# Mutations in a minibinder against a DUF433 domain-containing protein

The target was a DUF433 domain-containing protein from Actinomycetota.

Target sequence: MSTHSGSIQRSFRLSRRTADLLDEASDASGETRNALTDRLLGEAVRTDRHPLIRFRSSEDGRREPWLIGTRLRVRQVITTVRAHGGDIDIASEYLGTAPTNVRAAVDYVADFGDEIERDIERAHEIERREKERWERGRAALT

Starting binder sequence: MTEEEAQQIRENVVILQNYKVQLEELIETLGPDDDAYAETEFAVVLLEAVIADLQANLDEFDS

The two are predicted to dock like this:
Amino acid sequence: MSTHSGSIQRSFRLSRRTADLLDEASDASGETRNALTDRLLGEAVRTDRHPLIRFRSSEDGRREPWLIGTRLRVRQVITTVRAHGGDIDIASEYLGTAPTNVRAAVDYVADFGDEIERDIERAHEIERREKERWERGRAALT
Amino acid sequence: MTEEEAQQIRENVVILQNYKVQLEELIETLGPDDDAYAETEFAVVLLEAVIADLQANLDEFDS
Repeated sequence: MSTHSGSIQRSFRLSRRTADLLDEASDASGETRNALTDRLLGEAVRTDRHPLIRFRSSEDGRREPWLIGTRLRVRQVITTVRAHGGDIDIASEYLGTAPTNVRAAVDYVADFGDEIERDIERAHEIERREKERWERGRAALT
Repeated sequence: MTEEEAQQIRENVVILQNYKVQLEELIETLGPDDDAYAETEFAVVLLEAVIADLQANLDEFDS
């Protein structure tokens, strides 16, 4: 058996229909068929283990975890908890969400913290690039 | 395909079937104007196709 953690199952054959659907999905994302199938399985495993977590596409096309019934991304909750010294109740009040949602994000980070750190870093990079683009536009007006 | 691989596929089918149900339920909570609506609907269609393919491979192995 392959040791590829999060890898696609390597022994099954895809129908023409499945291949066509994967090609349609991958045109926008640039993912291979195997990478897409592996991502679906990975999301399935994560939501099975963390039932309050769902996945949504971000602006750059990457999938990230968020809390079901809200528009809060796990990275946003964790950033807020850290800003309030790890106090779940204060973070919950600040975010306007139930403490159970904040605890769900913390539980997710216990299993997948490296991924959330990457999400945080990615969000900061996007924010910096958007600010620079805005500033260049403003400068051109002067 | 080996018996170990077939057992892994059986387990993955269960996980994917559960995920499909979760996404179907998620669609009901999303407004049709939510930008996740269309992508979630497509994911359900893709999951259906992947699950069917995995089942077909298992059927061939078991035959």

All structures were modelled, and effects on binding were judged by a computed score rather than measured.

## Asn12Val

Asn12Val, in the binder's first helix, left predicted binding essentially unchanged. Asparagine had rested against target Leu41, whereas valine only grazed it, suggesting that this contact contributed little. The starting design remained the baseline.

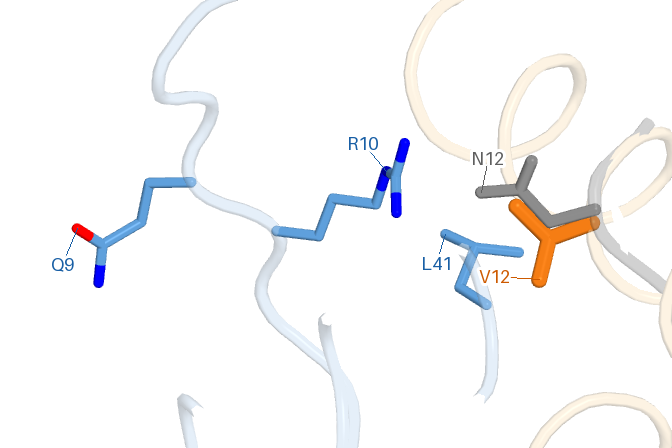
Asn12Val is shown with the old side chain in gray, the new one in orange, and target Gln9, Arg10 and Leu41 in blue. These views use one predicted model apiece and draw its polar contacts as dashes; the discussion ignores those that don't recur across predictions.

## Leu54Tyr

Leu54Tyr, in the second helix, was predicted to impair binding severely and was discarded. Leucine had lain against target Phe12, but with tyrosine the binder could not be placed reliably. The larger, more rigid side chain may not have fitted there.

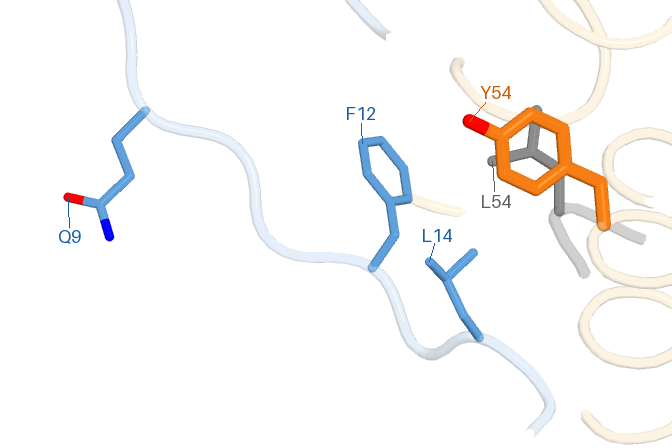
Leu54Tyr is shown beside target Gln9, Phe12 and Leu14.

## Asp34Trp

The loop mutation Asp34Trp was far inferior to the baseline by the score. Aspartate had formed a salt bridge with target Arg56, and the variant had no dependable binding mode. Either the lost charge or the bulky indole could have been responsible. Aspartate was kept.

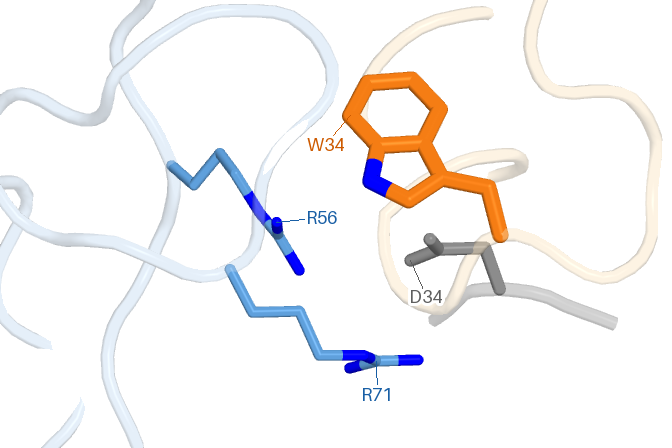
Asp34Trp appears with target Arg56 and Arg71.

## Leu46Phe

A large loss of binding was predicted for Leu46Phe, in the second helix. Leucine had nestled among target Leu21, Leu22 and Leu40, while phenylalanine yielded no convincing complex and was rejected. Both are hydrophobic, so size or shape probably mattered.

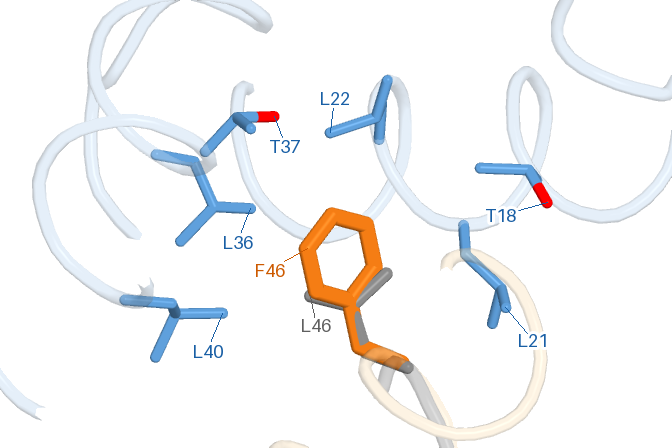
Leu46Phe is drawn among target Thr18, Leu21, Leu22, Leu36, Thr37 and Leu40.

## Gln22Tyr

Gln22Tyr, in the first helix, was inferior by the score and was not retained. Tyrosine preserved the contact with target Arg54 and reached Ile68, but lost glutamine's hydrogen bond to target Thr47. Binder Ile15 gained a contact with target Asp48, while binder Asn12, Leu26 and Asp34 lost their partners. The added packing apparently did not offset these losses.

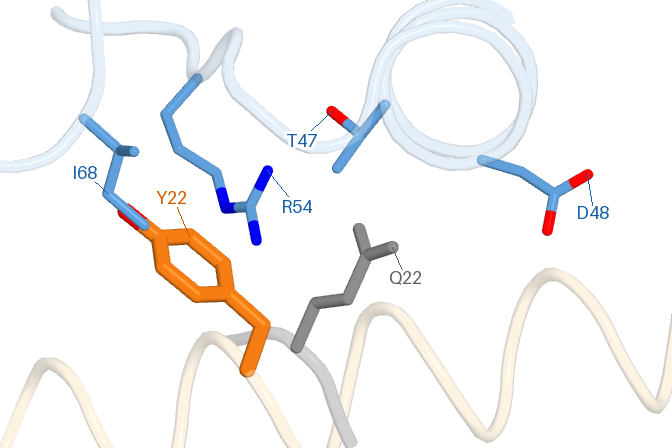
Gln22Tyr is shown with target Thr47, Asp48, Arg54 and Ile68.

## Leu26Val

Leu26Val, late in the first helix, was predicted to impair binding, so the baseline stood. Leucine had leaned on target Arg54, which the shorter valine scarcely reached. The salt bridge from binder Asp34 to target Arg56 also disappeared, as did the hydrogen bond from binder Glu39 to the backbone of target Ser57.

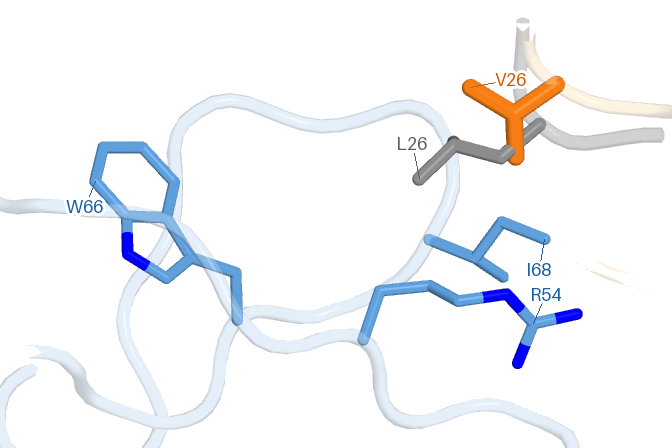
Leu26Val appears beside target Arg54, Trp66 and Ile68.

## Leu26Ala

Leu26Ala was inferior to the baseline by the score and was set aside. Alanine made no lasting contact with the target, and binder Glu39 again lost its bond to the target Ser57 backbone, although binder Ile9 now met target Phe12. Together with valine, this suggested that position 26 needed enough length to reach target Arg54.

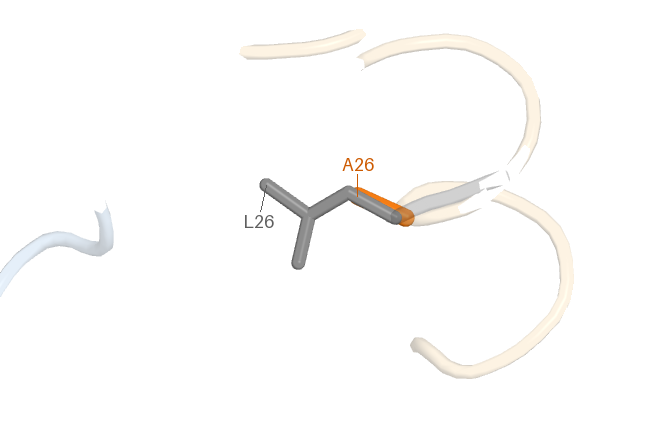
Leu26Ala is shown with the old binder superimposed on the new pose.

## Glu4Phe/Asp53Leu

Glu4Phe/Asp53Leu was predicted to impair binding greatly and was dropped. Binder Glu4, in the first helix, had no stable partner, whereas Asp53, in the second, had touched target Leu14 and hydrogen-bonded to target Ser15 and Thr18. The variant could not be positioned with confidence. Leucine's inability to make those bonds offered a plausible cause, but neither mutation was tested alone.

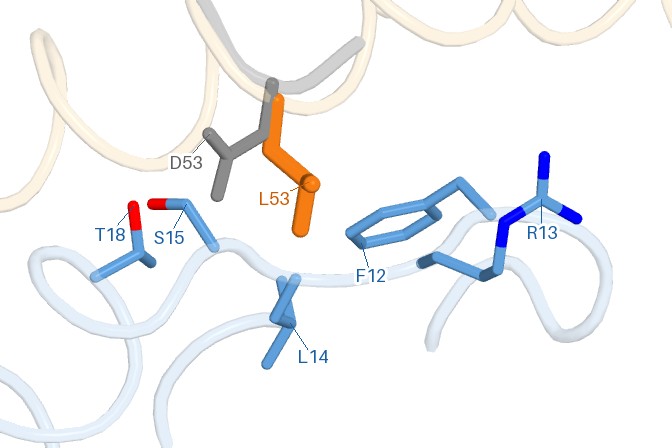
Asp53Leu is overlaid on the earlier design's pose, near target Phe12, Arg13, Leu14, Ser15 and Thr18.

## Phe42Trp

Phe42Trp, in the second helix, was comparable to the baseline by the score and was not adopted. Tryptophan stayed against target Leu21 and exchanged target Ala25 for Glu24, while binder Glu5 picked up target Gln9. The site seemed to accommodate either aromatic side chain.

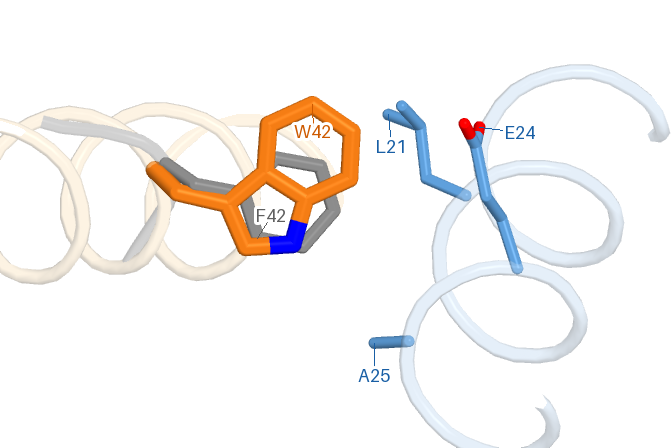
Phe42Trp is drawn with target Leu21, Glu24 and Ala25.

## Asn12Arg/Ala49His

Asn12Arg/Ala49His, with one mutation in each helix, was far inferior by the score and was discarded. Binder Asn12 had contacted target Leu41, and binder Ala49 had sat against target Thr18, hydrogen-bonding to it through the backbone. No reliable arrangement emerged for the variant. Either larger side chain might have crowded the interface, but their effects could not be separated.

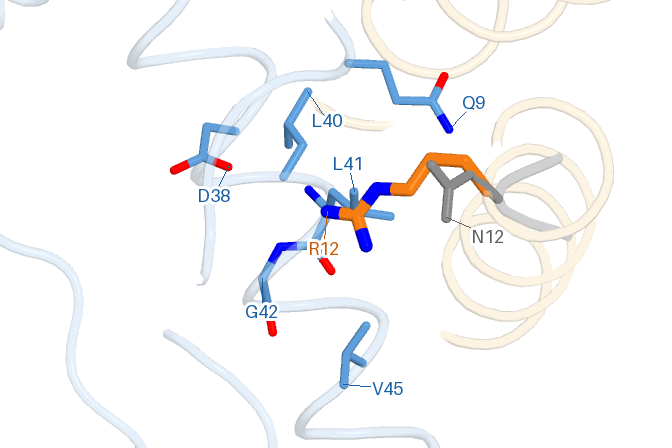
Asn12Arg is overlaid on the earlier design's pose, with target residues including Asp38, Leu41 and Val45.

## Leu47Thr

Leu47Thr, in the second helix, was predicted to improve binding and became the baseline. Leucine had pressed against target Leu40, which threonine only brushed. Meanwhile, binder Ile15 gained a contact with target Leu41, and binder Leu16 with target Leu40. The smaller side chain may have let the first helix settle more closely onto this hydrophobic patch.

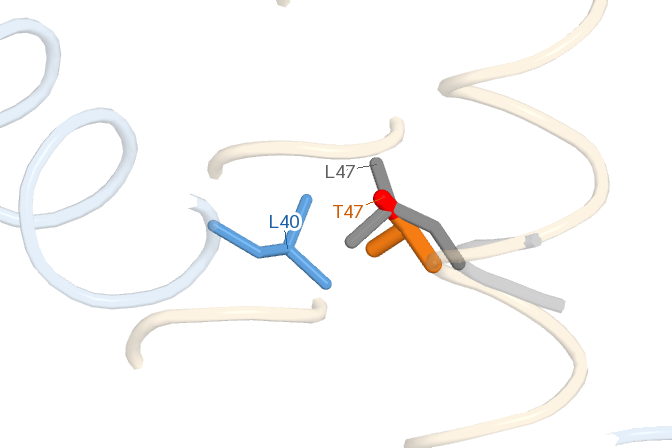
Leu47Thr is shown next to target Leu40.

## Ala43Thr/Asn57Glu

Added to Leu47Thr, the second-helix pair Ala43Thr/Asn57Glu was superior by the score, and both mutations were carried forward. Binder Ala43 had made no persistent contact, while threonine lightly touched target Leu40 and Arg63. Binder Asn57 had contacted target Phe12 and hydrogen-bonded to the target Arg13 backbone, whereas glutamate found no steady partner. These contacts did not readily explain the gain, and neither mutation could be credited alone.

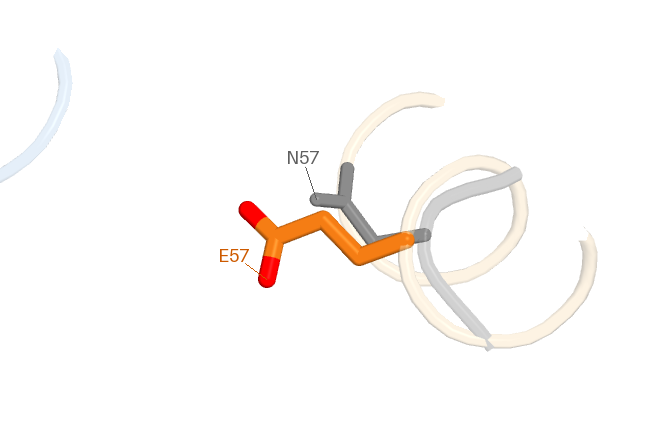
Asn57Glu is shown with the old binder superimposed on the new pose.

## Leu26Tyr

Leu26Tyr was predicted to improve binding over the triple mutant and joined the baseline. Like leucine in that background, tyrosine lay against target Arg54 and Ile68, and elsewhere binder Leu46 gained a contact with target Ser29. An aromatic ring may have offered the arginine and isoleucine a broader surface, consistent with the poorer results for valine and alanine.

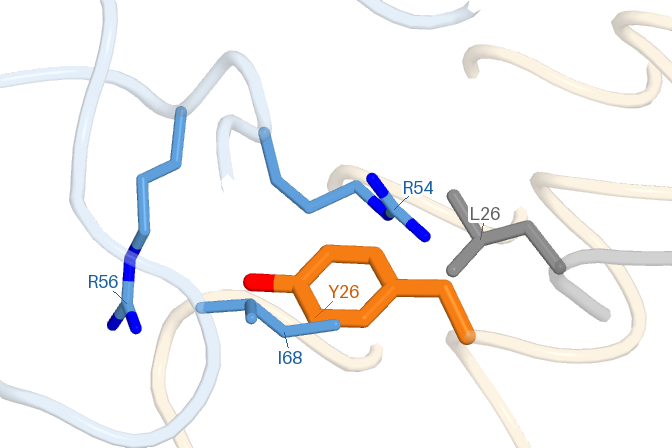
Leu26Tyr appears with target Arg54, Arg56 and Ile68.

## Tyr19Gln

Tyr19Gln, in the first helix, was far inferior to the new baseline by the score and was rejected. Tyrosine had covered target Glu43 and Ala44 and hydrogen-bonded to the former, but glutamine retained only the Ala44 contact. The binder shifted, and among other rearrangements its Gln22 lost the hydrogen bond to target Thr47. A polar group alone seemed insufficient here.

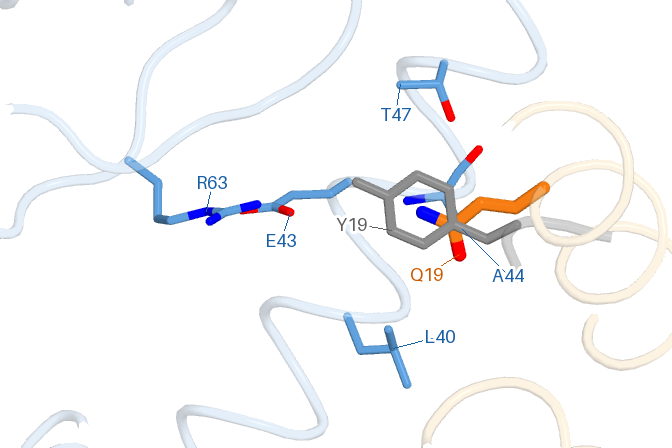
Tyr19Gln is drawn among target Leu40, Glu43, Ala44, Thr47 and Arg63.

## Tyr19Leu

Tyr19Leu was predicted to impair binding sharply, and tyrosine was kept. Leucine's side chain could not hydrogen-bond to target Glu43, and the binder's placement became uncertain. As neither a polar nor an aliphatic replacement served, the site probably favored tyrosine's combination of ring and hydroxyl.

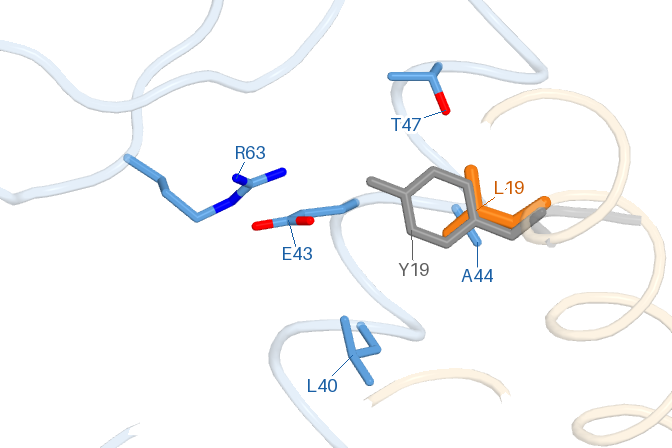
Tyr19Leu is overlaid on the earlier design's pose, beside target Leu40, Glu43, Ala44, Thr47 and Arg63.

## Ala56Asn

Ala56Asn, late in the second helix, made no appreciable difference to predicted binding and was not carried forward. Alanine had only skimmed target Leu14 and Thr18, and asparagine made similarly faint contact with Thr18, as might be expected at the rim of an interface.

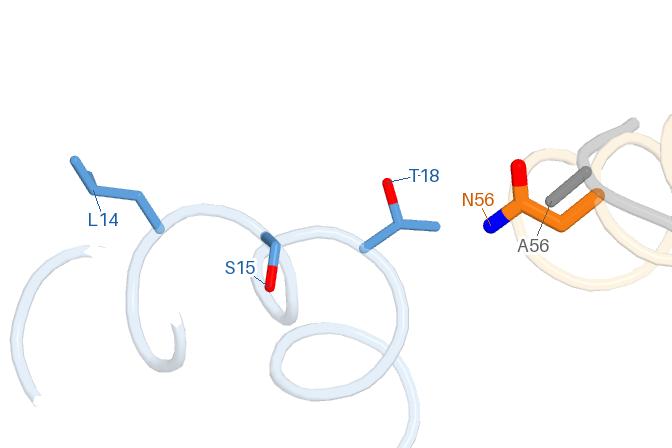
Ala56Asn is shown near target Leu14, Ser15 and Thr18.

## Ala56Glu

By the score, Ala56Glu was about level with the baseline, which stayed unchanged. Glutamate made only glancing contact with target Ser15 and Thr18. Like alanine and asparagine, it appeared to contribute little from this position.

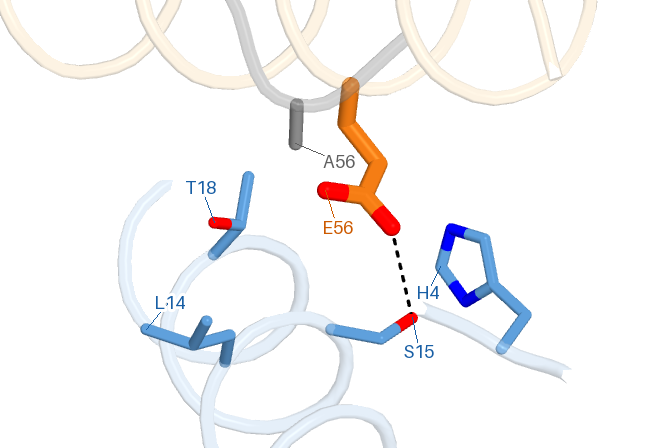
Ala56Glu appears with target His4, Leu14, Ser15 and Thr18.

## Gln22Asp/Glu39Leu

Gln22Asp/Glu39Leu was predicted to impair binding substantially and was not kept. In the first helix, aspartate formed a salt bridge with target Arg54 but lacked glutamine's hydrogen bond to target Thr47. In the second, Glu39 had touched target Arg56, hydrogen-bonded to target Ser57 and paired with target Arg63, whereas leucine hardly reached Ser57. The binder moved, and its Tyr26 left target Arg54 and Ile68. The lost polar bonds were a likely cause, though each mutation's share remained unknown.

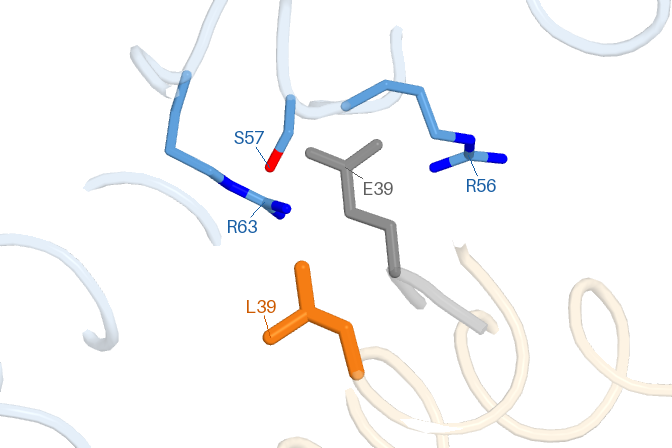
Glu39Leu is drawn with target Arg56, Ser57 and Arg63.

## Leu26Tyr/Ala43Thr/Leu47Thr/Asn57Glu

The best design carried Leu26Tyr/Ala43Thr/Leu47Thr/Asn57Glu. It was far superior to the start by the score, and its interface was modelled with confidence.

Final binder sequence: MTEEEAQQIRENVVILQNYKVQLEEYIETLGPDDDAYAETEFTVVLTEAVIADLQAELDEFDS

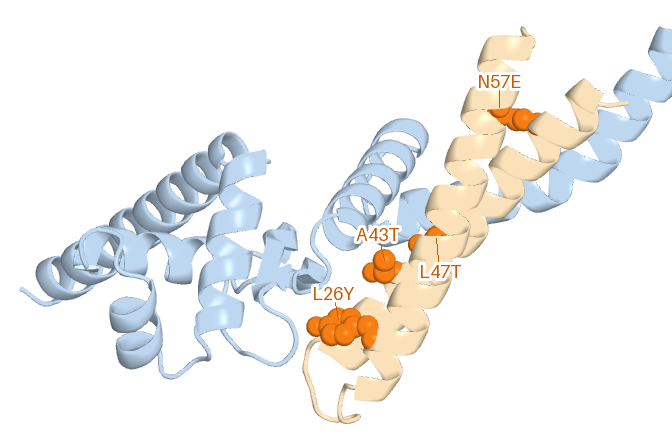
The whole complex is shown with the target in pale blue, the binder in pale orange and the mutated side chains as orange spheres.

In this model, binder Thr43 hydrogen-bonded to target Arg63, and much of the second helix had different partners from those at the start. Binder Phe42 lay against target Ala28 and Ser29, binder Leu46 against target Ala25, Ser29 and Leu36, and binder Asp53 formed a salt bridge with target Arg33.

Along the first helix, the predictions favored a binder with aliphatic residues at positions 15 and 16, facing the target's Leu40 and Leu41 patch, although these positions were never varied. They favored tyrosine at 19 for target Glu43 and Ala44, glutamine at 22 for target Thr47, and a large side chain at 26, best of all tyrosine, for target Arg54 and Ile68. In the loop and second helix, they favored aspartate at 34 opposite target Arg56, leucine at 46 and the smaller threonine at 47, with either phenylalanine or tryptophan tolerated at 42. Support for binder Glu39, Thr43, Ala49, Asp53 and Glu57 came only from paired mutations, and position 56 was indifferent to the changes tried. The predictions argued against shortening residue 26, replacing Tyr19, putting aromatic bulk at 22, 34, 46 or 54, and trading the interface's acidic side chains for hydrophobic ones.